# Optimizing a nanobody against a tail assembly chaperone

The target was a tail assembly chaperone, a type of protein that assists in building phage tails, and the sequence used may cover only one of its domains. The binder was a nanobody. Both are numbered sequentially along the chains shown, so the nanobody positions do not follow a standard antibody scheme.

Target sequence: MTEPKSFDIDGVTYNMNLANALPAWAVLKKAGKLFKGIGNADIVGKDNKVDGKKAMLVILDAVLDNAGSDEVTAIEDLIFKNTVVVVNGTPRKLGDVKDQHFNQYRSHILPILKEGLLFQFADFFKGNGLSGIAGLAMPSTK

Starting nanobody: QVQLQESGGGLVQAGGSLRLSCAASGSISSDALMGWYRQAPGKQREFVAISDGGMNLYAGSVKGRFTISRDNAKNTVYLQMNSLEPEDTAVYYCNVVDGLKEYWGQGTQVTVSA

A model of the two together, with the target as the first chain:
Amino acid sequence: MTEPKSFDIDGVTYNMNLANALPAWAVLKKAGKLFKGIGNADIVGKDNKVDGKKAMLVILDAVLDNAGSDEVTAIEDLIFKNTVVVVNGTPRKLGDVKDQHFNQYRSHILPILKEGLLFQFADFFKGNGLSGIAGLAMPSTK
Amino acid sequence: QVQLQESGGGLVQAGGSLRLSCAASGSISSDALMGWYRQAPGKQREFVAISDGGMNLYAGSVKGRFTISRDNAKNTVYLQMNSLEPEDTAVYYCNVVDGLKEYWGQGTQVTVSA
């Protein structure tokens, strides 16, 4: 049970709703190639379990290194689809208006992606050992 | 084409409650934004509340007093307005945004007497 997340950037309010788990999981599996390095990364917390925040920071690096790939586009689309922005007093789904919106607010793209990655996906990585993460990182054969 | 039918407006004393309804005819997506704006005389139309079916958003001036809810089977959105104040007096407009398409109701008057 996760409450919607609201945050402001430069006076613009963004409201994120948590995507349904199975659609978000499908996006994460499609992006499995981006996680190939995570098995070698230091993402384990003091309890010898995966620290979700550390895992997402590794994934953020992979997203930035692979900008433009179909995998990153799927992650972006999930985040934007589940974000409502208030523009000139009118709420809009960010995914529907992203081109016009980001032409005006270019500096908002990276903060929104960071917040969206943490909000939408970090919980998938909590409490698992590295073997659980390796299973997640297997690329789709399709 | 989508048409919106509002109901539930009227006159109420300060501190009282009203419930607005808006039924959409025609086909809309289950994740369309449905909600309410209001316009007081001499003022700009302002956002009140919206729902996307899973998330509800409120203007700061109504948060805690107004509750939006939605019945997707009936394509209907509701606004429960509690603890009404004279400053809530306005024409309340139903609004639906479905992708790039936007629809407005004709409005229903809400008047809150002191």
């Amino acid at each position: 049970m996760t409450e919607p997340k609201s945050f402001d950037i430069d006076g613009v309010t963004y409201n994120m709703n948590l995507a349904n788990a199975l659609p978000a999981w499908a996006v994460l599996k499609k992006a499995g190639k981006l996680f190939k390095g995570i098995g070698n990364a230091d993402i384990v917390g003091k309890d010898n379990k995966v620290d979700g925040k550390k895992a997402m920071l590794v994934i953020l690096d992979a997203v930035l290194d692979n900008a433009g790939s179909d995998e990153v586009t799927a992650i972006e689309d999930l985040i934007f689809k589940n974000t409502v922005v208030v523009v000139n007093g009118t709420p809009r789904k960010l995914g529907d208006v992203k081109d016009q919106h980001f032409n005006q607010y270019r500096s908002h793209i990276l903060p929104i992606l960071k917040e969206g990655l943490l909000f939408q996906f970090a919980d998938f990585f909590k409490g698992n050992g590295l073997s659980g993460i390796a299973g997640l990182a297997m690329p789709s054969t399709k | 084409q989508v048409q919106l039918q509002e109901s539930g407006g009227g006159l109420v004393q300060a501190g009282g409650s009203l419930r607005l309804s808006c039924a959409a005819s025609g086909s809309i997506s289950s994740d369309a934004l449905m909600g309410w704006y209001r316009q007081a005389p001499g003022k700009q139309r302002e956002f009140v509340a919206i729902s996307d079916g899973g998330m509800n958003l409120y203007a700061g001036s109504v948060k805690g007093r107004f509750t939006i809810s939605r019945d997707n089977a009936k394509n209907t959105v509701y606004l429960q307005m509690n603890s009404l104040e004279p400053e809530d007096t306005a024409v309340y407009y139903c609004n639906v945004v479905d992708g790039l398409k936007e629809y407005w109701g004709q409005g229903t008057q809400v008047t809150v007497s002191a």

The site on the target combined a strand bearing P91, R92 and K93 with a neighboring strand surface that included N15 and V84. Near these lay the loop residue N17, the helical residue D96 and, close to the chain's start, P4. The surface therefore offered two basic side chains beside small hydrophobic patches and polar asparagines.

In the starting complex, the nanobody's first loop (CDR1) placed D31 and L33 against the target's R92 and K93. M55 and L57 in the second loop (CDR2) covered the target's N15 and V84, while I50 in CDR2 and F47 in the framework rested on its P91. In the third loop (CDR3), V97 lay against the target's R92, and E102 formed a salt bridge with it.

All structures and effects below were computed by a prediction model, not measured, and real binding may differ.

## D31T

The first mutation replaced an acidic CDR1 residue with a small, neutral one. D31 had formed a salt bridge with the target's K93, and its backbone had hydrogen-bonded to the same residue. Scored against the target, D31T showed no predicted change in affinity relative to the starting design, which remained the current lead. T31 kept the backbone hydrogen bond but not the salt bridge, which suggests that the charge pair had contributed little.

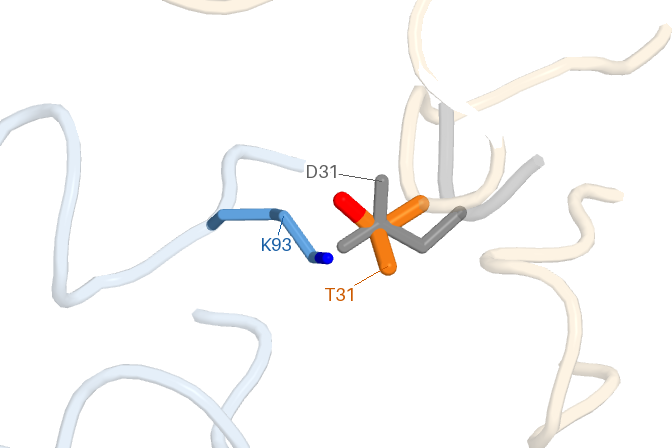
Close-up of D31T with the target's K93; the old side chain is gray, the new one orange and the target residue blue. Dashes in these pictures mark polar contacts in a single prediction; only those that persist from model to model count as bonds in the text.

## L57D

L57, in CDR2, had packed against the target's N15 and V84. The mutation put a shorter, negatively charged side chain in its place. The L57D mutant was predicted to lose a great deal of affinity, and the current lead was kept. The model found no reliable placement for this mutant, so its contacts could not be read. A likely reason is that a charged group was a poor substitute for leucine beside the hydrophobic V84 of the target.

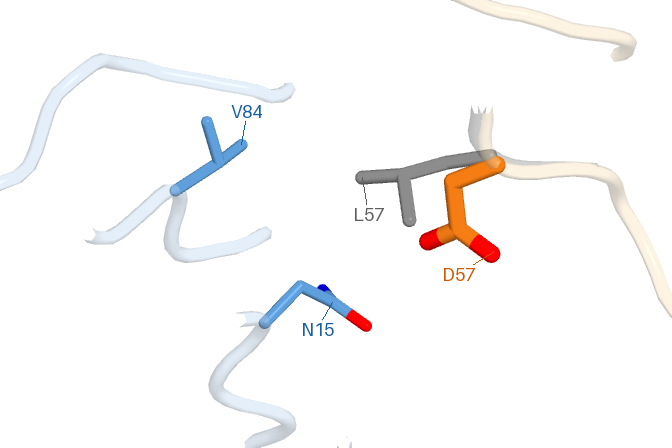
Close-up of L57D, with the mutant laid onto the earlier design's pose, showing the target's N15 and V84.

## V97F with L100K

Two CDR3 residues changed together. V97 had packed against the target's R92, and L100 had only grazed its D96. The mutations introduced an aromatic ring at 97 and a positive charge at 100. For this pair, the model expected binding to rise clearly, and both mutations were carried into the current lead. F97 still packed against the target's R92, while K100 made no lasting contact. The larger ring may have covered R92 better, but the pair alone could not show which mutation mattered.

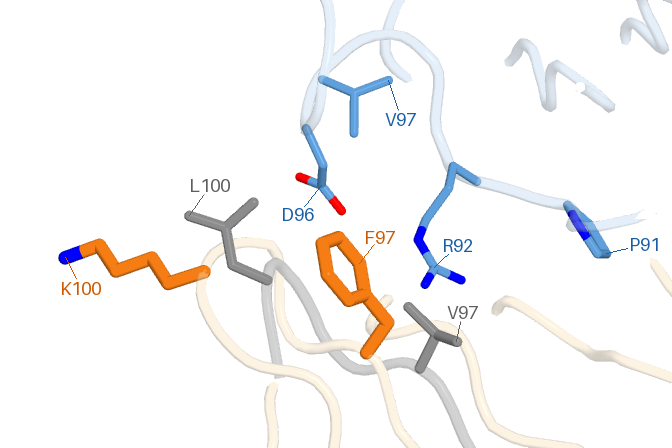
Close-up of V97F and L100K with the target's P91, R92, D96 and V97.

## L33D with N56L

L33, in CDR1, had packed against the target's R92 and K93, and N56, in CDR2, had lain at the edge of its P4. The double mutant put an acid near the two basic residues and a hydrophobic side chain near the proline. By the model's prediction, the changes seemed to hurt binding severely, so neither was kept. No trustworthy pose emerged. The new negative charge apparently did not make up for the lost leucine packing, although the effect of N56L could not be separated.

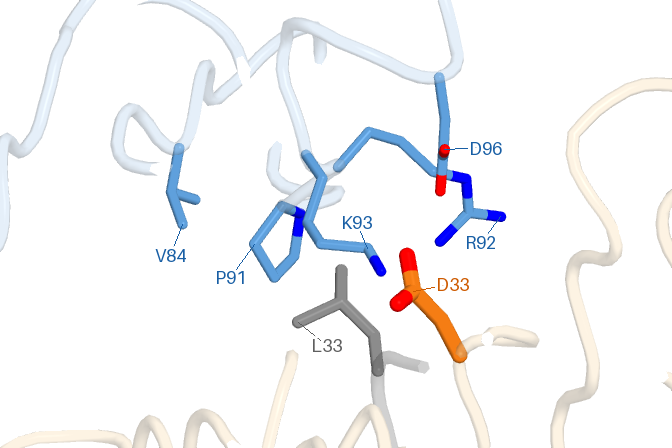
Close-up of L33D with the target's V84, P91, R92, K93 and D96.

## G99N

G99, in CDR3, had come just within reach of the target's D96. The mutation added a polar side chain there. Predicted binding after G99N was unchanged, tentatively, and the current lead stayed as it was. N99 itself held no stable contact. Elsewhere, the binder's K100 now packed against the target's D96, while the backbone hydrogen bond from the binder's G54 to the target's N17 disappeared. These two shifts may have offset each other.

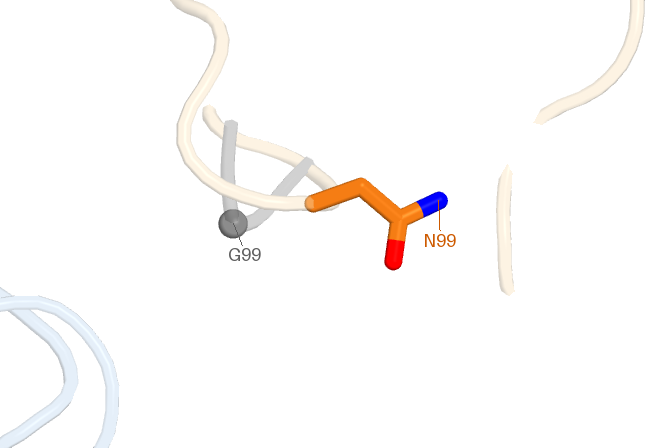
Close-up of G99N, with the old binder laid onto the new pose; no target residue is close enough to be drawn.

## G54H with M55W

Both mutations fell at the tip of CDR2. G54 had offered only a backbone hydrogen bond to the target's N17, while M55 had packed against its P4, N15, N17 and V84. The mutations replaced them with two larger ring-bearing side chains. This double mutant was expected to improve binding plainly, and it became the current lead.

The H54 side chain hydrogen-bonded to the backbone of the target's L18 and N20 and to the N20 side chain, and it packed against A19 and N20. W55 packed against the target's N17, N82, V84 and K93 and hydrogen-bonded to N82. The binder's D52 also took over the salt bridge with K93 from D31, and its Y37 reached P91. The added size and polar groups probably helped, though the credit was shared.

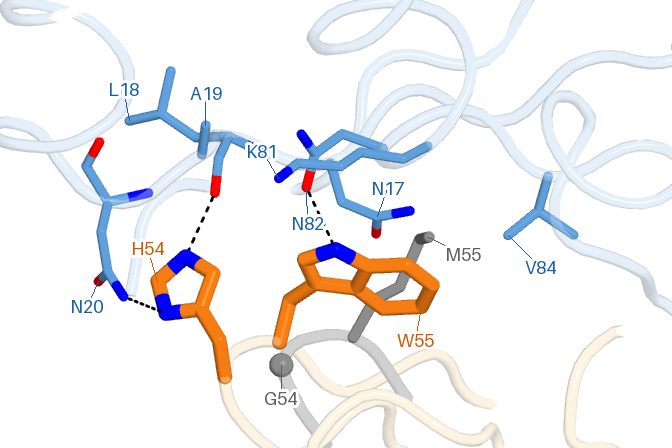
Close-up of M55W and G54H with the target's N17, L18, A19, N20, K81, N82 and V84.

## L33P with D52N

In the current lead, L33 still packed against the target's R92 and K93, while D52, in CDR2, packed against K93 and formed a salt bridge with it. The mutations brought in a rigid proline and removed the acid's charge. Scored against the target, the double mutant showed a large predicted loss in affinity and was set aside. The model gave no dependable pose, so the contacts could not explain the result or divide the blame.

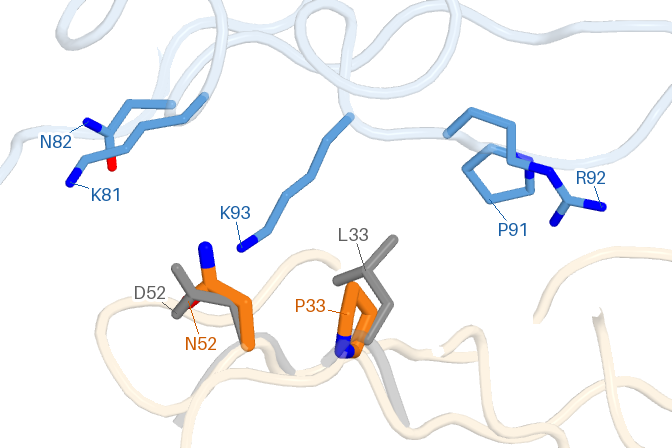
Close-up of L33P and D52N, with the mutant laid onto the earlier design's pose, showing the target's K81, N82, P91, R92 and K93.

## K100G

K100, in CDR3, had made no lasting contact with the target. The mutation removed its whole side chain. The K100G mutant was nevertheless predicted to lose affinity, and K100 was retained. G100 touched nothing steadily either, so the contacts left this loss unexplained.

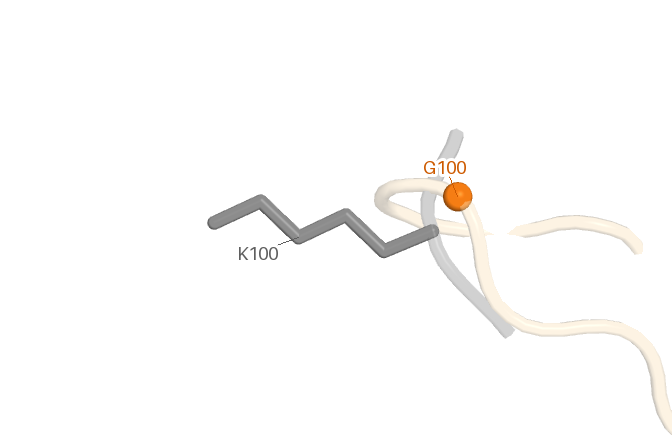
Close-up of K100G; no target residue is close enough to be drawn.

## F97Y

F97 had packed against the target's R92 from CDR3. The mutation kept the aromatic ring and added a hydroxyl group. For F97Y, the model expected binding to hold, and the current lead did not change. Y97 packed against both R92 and D96 of the target. Keeping the ring probably preserved what mattered, and the extra contact brought no visible gain.

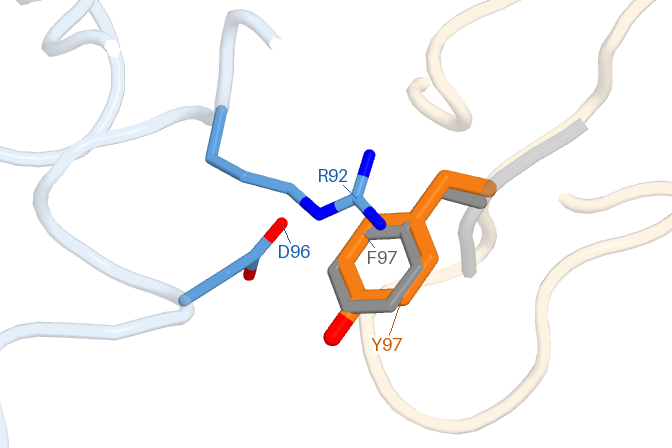
Close-up of F97Y with the target's R92 and D96.

## W55Y with G99Y

W55 had packed against the target's N17, N82, V84 and K93 and hydrogen-bonded to N82, while G99 had barely met D96. Both became tyrosine. By the model's prediction, the changes seemed to do serious harm, and neither was adopted. Y55 now packed only against the target's P4 and N17, and Y99 still merely brushed D96. The binder's H54 lost its hydrogen bond to the N20 side chain, and its L57 no longer packed against V84. The smaller ring at 55 probably could not span the tryptophan's contacts, though G99Y was not tested alone.

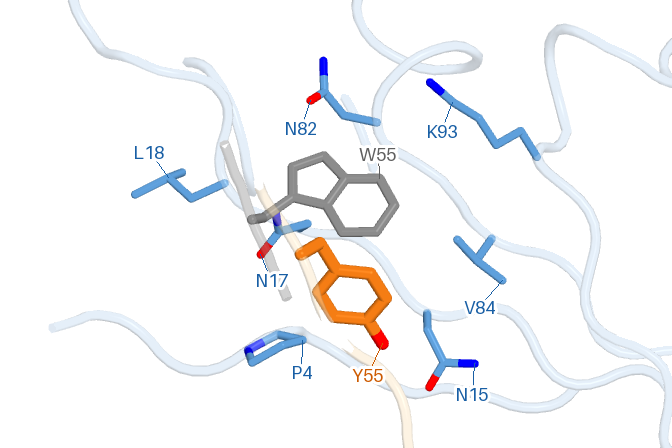
Close-up of W55Y with the target's P4, N15, N17, L18, N82, V84 and K93.

## D31N with F97Y

In the current lead, D31 touched the target's K93 only through a backbone hydrogen bond, and F97 packed against R92. The mutations removed the acid's charge and added a hydroxyl to the ring. Predicted binding was again unchanged, tentatively, and the lead stood. N31 kept the backbone hydrogen bond, and Y97 packed against the target's R92 and D96. The unchanged backbone contact may explain why the charge at 31 was dispensable.

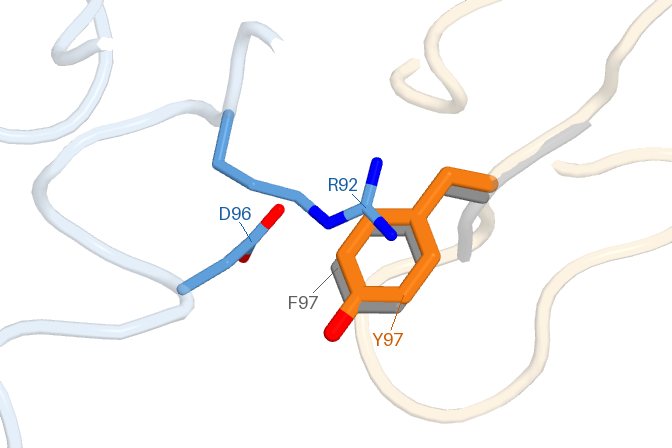
Close-up of F97Y with the target's R92 and D96.

## D52I with H54R

D52 had paired with the target's K93, while H54 had bonded to and packed around the loop containing L18, A19 and N20. The mutations exchanged an acid for a hydrophobic residue and histidine for a longer, charged one. The double mutant was expected to weaken binding, and the lead was kept. I52 still packed against K93, without the salt bridge, and R54 kept only a hydrogen bond to N20. The binder's W55 shifted toward the target's P4, N15 and M16, losing its hydrogen bond to N82 and its packing on K93. The lost polar contacts offer a plausible reason, but not a way to separate the two mutations.

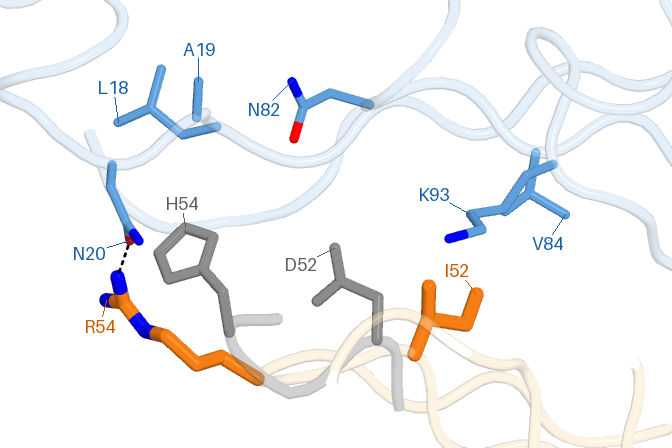
Close-up of H54R and D52I with the target's L18, A19, N20, N82, V84 and K93.

## L33M

L33 had packed against the target's R92 and K93. The mutation substituted another hydrophobic side chain, longer and more flexible. Scored against the target, L33M showed a predicted loss in affinity, and leucine was retained. M33 packed against K93 but no longer against R92, which may account for the loss.

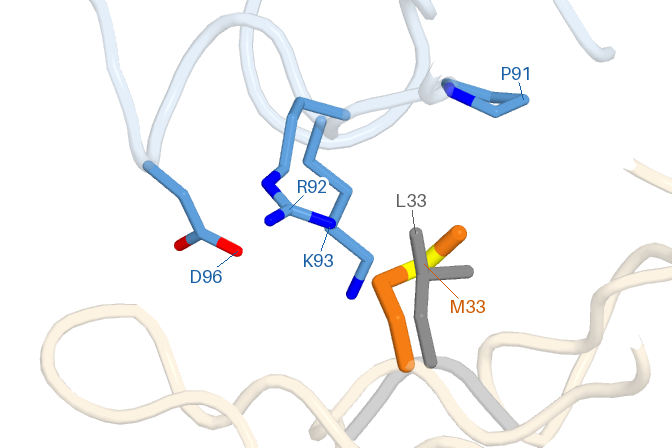
Close-up of L33M with the target's P91, R92, K93 and D96.

## H54P

H54 had hydrogen-bonded to the target's L18 and N20 and packed against A19 and N20. Proline offered no side-chain hydrogen bonding. The H54P mutant was predicted to lose affinity, and H54 stayed in the lead. P54 held no lasting contact, and the neighboring W55 lost its hydrogen bond to the target's N82 and its packing against N82 and K93. The loss of histidine's polar contacts was probably part of the cause.

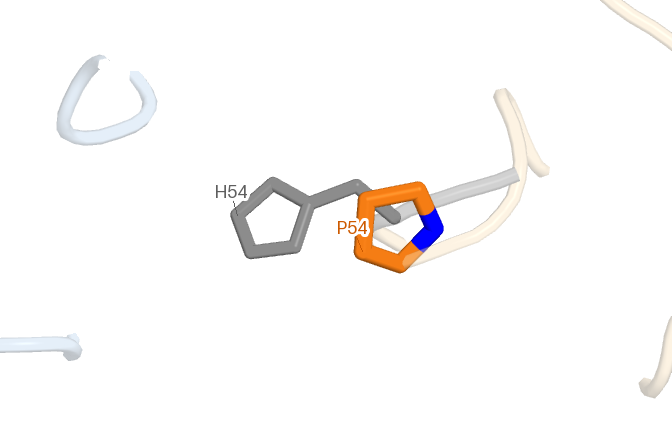
Close-up of H54P, with the old binder laid onto the new pose; no target residue is close enough to be drawn.

## D52N with L57V

D52 had packed against and paired with the target's K93, and L57 had packed against its P4, N15 and V84. The mutations neutralized the first side chain and shortened the second. For this double mutant, the model expected binding to hold, so the lead was unchanged. N52 made no stable contact, and V57 only skimmed the target's N15, N17 and V84. The binder's D31 regained the salt bridge with K93, which may have compensated for the lost charge at 52.

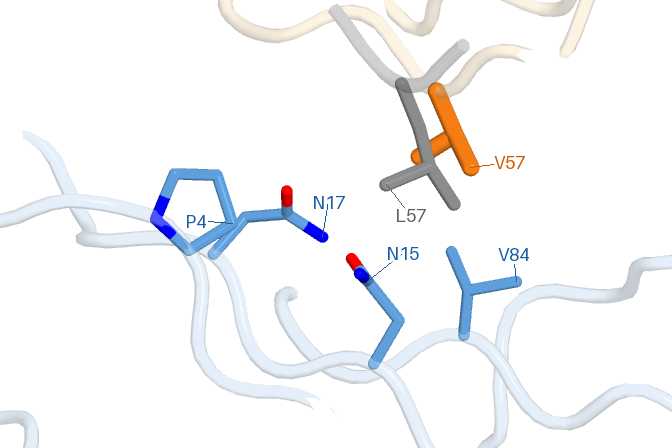
Close-up of L57V with the target's P4, N15, N17 and V84.

## L57F

L57 had packed against the target's P4, N15 and V84. This mutation kept the position hydrophobic but introduced a larger aromatic ring. By the model's prediction, the change seemed to help plainly, and F57 entered the current lead. F57 packed against the target's N15, V84 and P91, giving up P4. The ring's greater size probably allowed it to cover P91 as well.

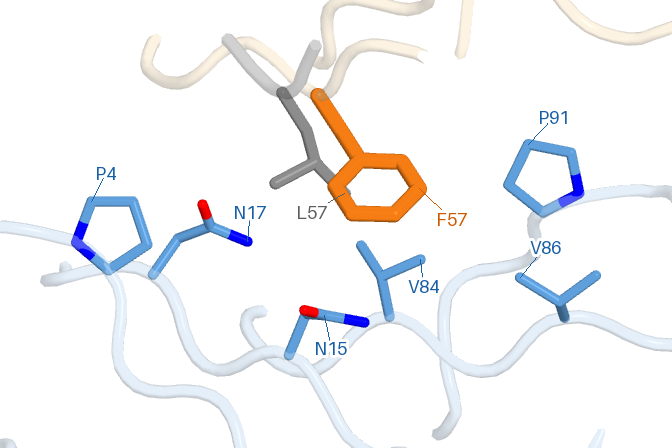
Close-up of L57F with the target's P4, N15, N17, V84, V86 and P91.

## W55H

W55 had packed against the target's N17, N82, V84 and K93 and hydrogen-bonded to N82. The mutation replaced it with a smaller, more polar ring. Predicted binding after W55H was greatly reduced, tentatively, and W55 was kept. No reliable pose was found. Histidine probably offered too little hydrophobic surface to replace tryptophan.

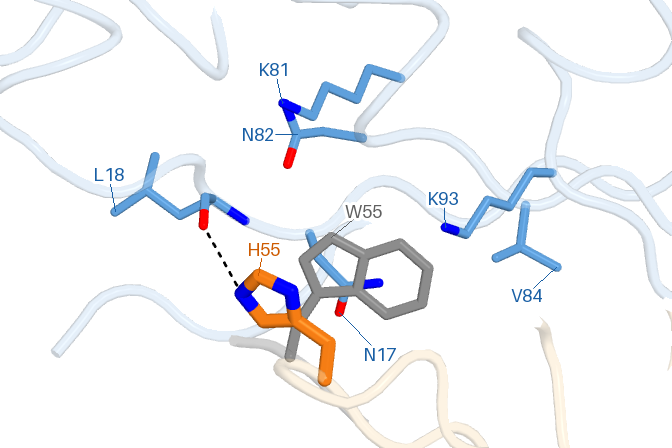
Close-up of W55H with the target's N17, L18, K81, N82, V84 and K93.

## The final design

The best design was the L57F mutant, which also carried G54H, M55W, V97F and L100K. It was predicted to bind far better than the starting nanobody, although the model was only moderately confident in the interface.

Final nanobody: QVQLQESGGGLVQAGGSLRLSCAASGSISSDALMGWYRQAPGKQREFVAISDGHWNFYAGSVKGRFTISRDNAKNTVYLQMNSLEPEDTAVYYCNVFDGKKEYWGQGTQVTVSA

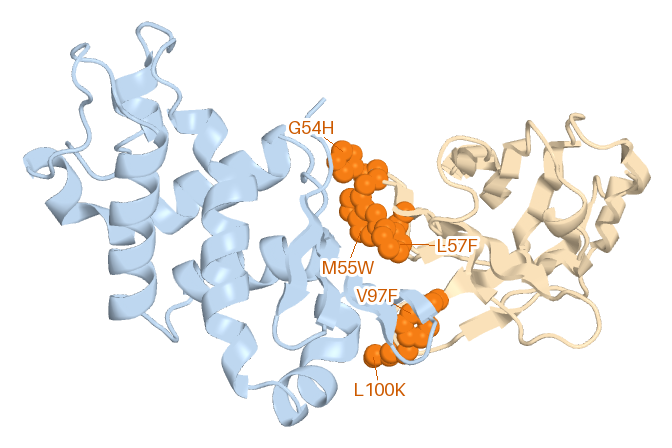
The whole final complex, with the target in pale blue, the binder in pale orange and the side chains that differ from the start as orange spheres.

## What this target wants from a binder

The predictions favored a broad CDR2 surface supported by CDR1 and CDR3. At position 55, they favored tryptophan, which covered the target's N17, N82, V84 and K93. Histidine alone failed there, as did tyrosine when paired with G99Y. At 54, histidine suited the polar loop at L18 to N20. Proline was worse, and so was arginine, though the latter was tested only alongside D52I.

Position 57 called for a hydrophobic side chain, preferably a large aromatic one that reached the target's V84 and P91. Aspartate was the choice to avoid. Valine was tolerated alongside D52N. At 33, leucine fitted best against R92 and K93. Methionine was worse, and the aspartate and proline mutants failed, each with a second mutation present.

An aromatic residue was favored at 97, where phenylalanine and tyrosine performed alike. Position 31 was permissive, since its backbone contact with the target's K93 survived each mutation. An acid at 52 could pair with K93, but its separate value remained unclear. Lysine was preferred to glycine at 100, for reasons the contacts did not show. The binder's F47 and I50 against P91, and E102 against R92, also supported the modeled interface, but they were never varied, so their importance remained untested.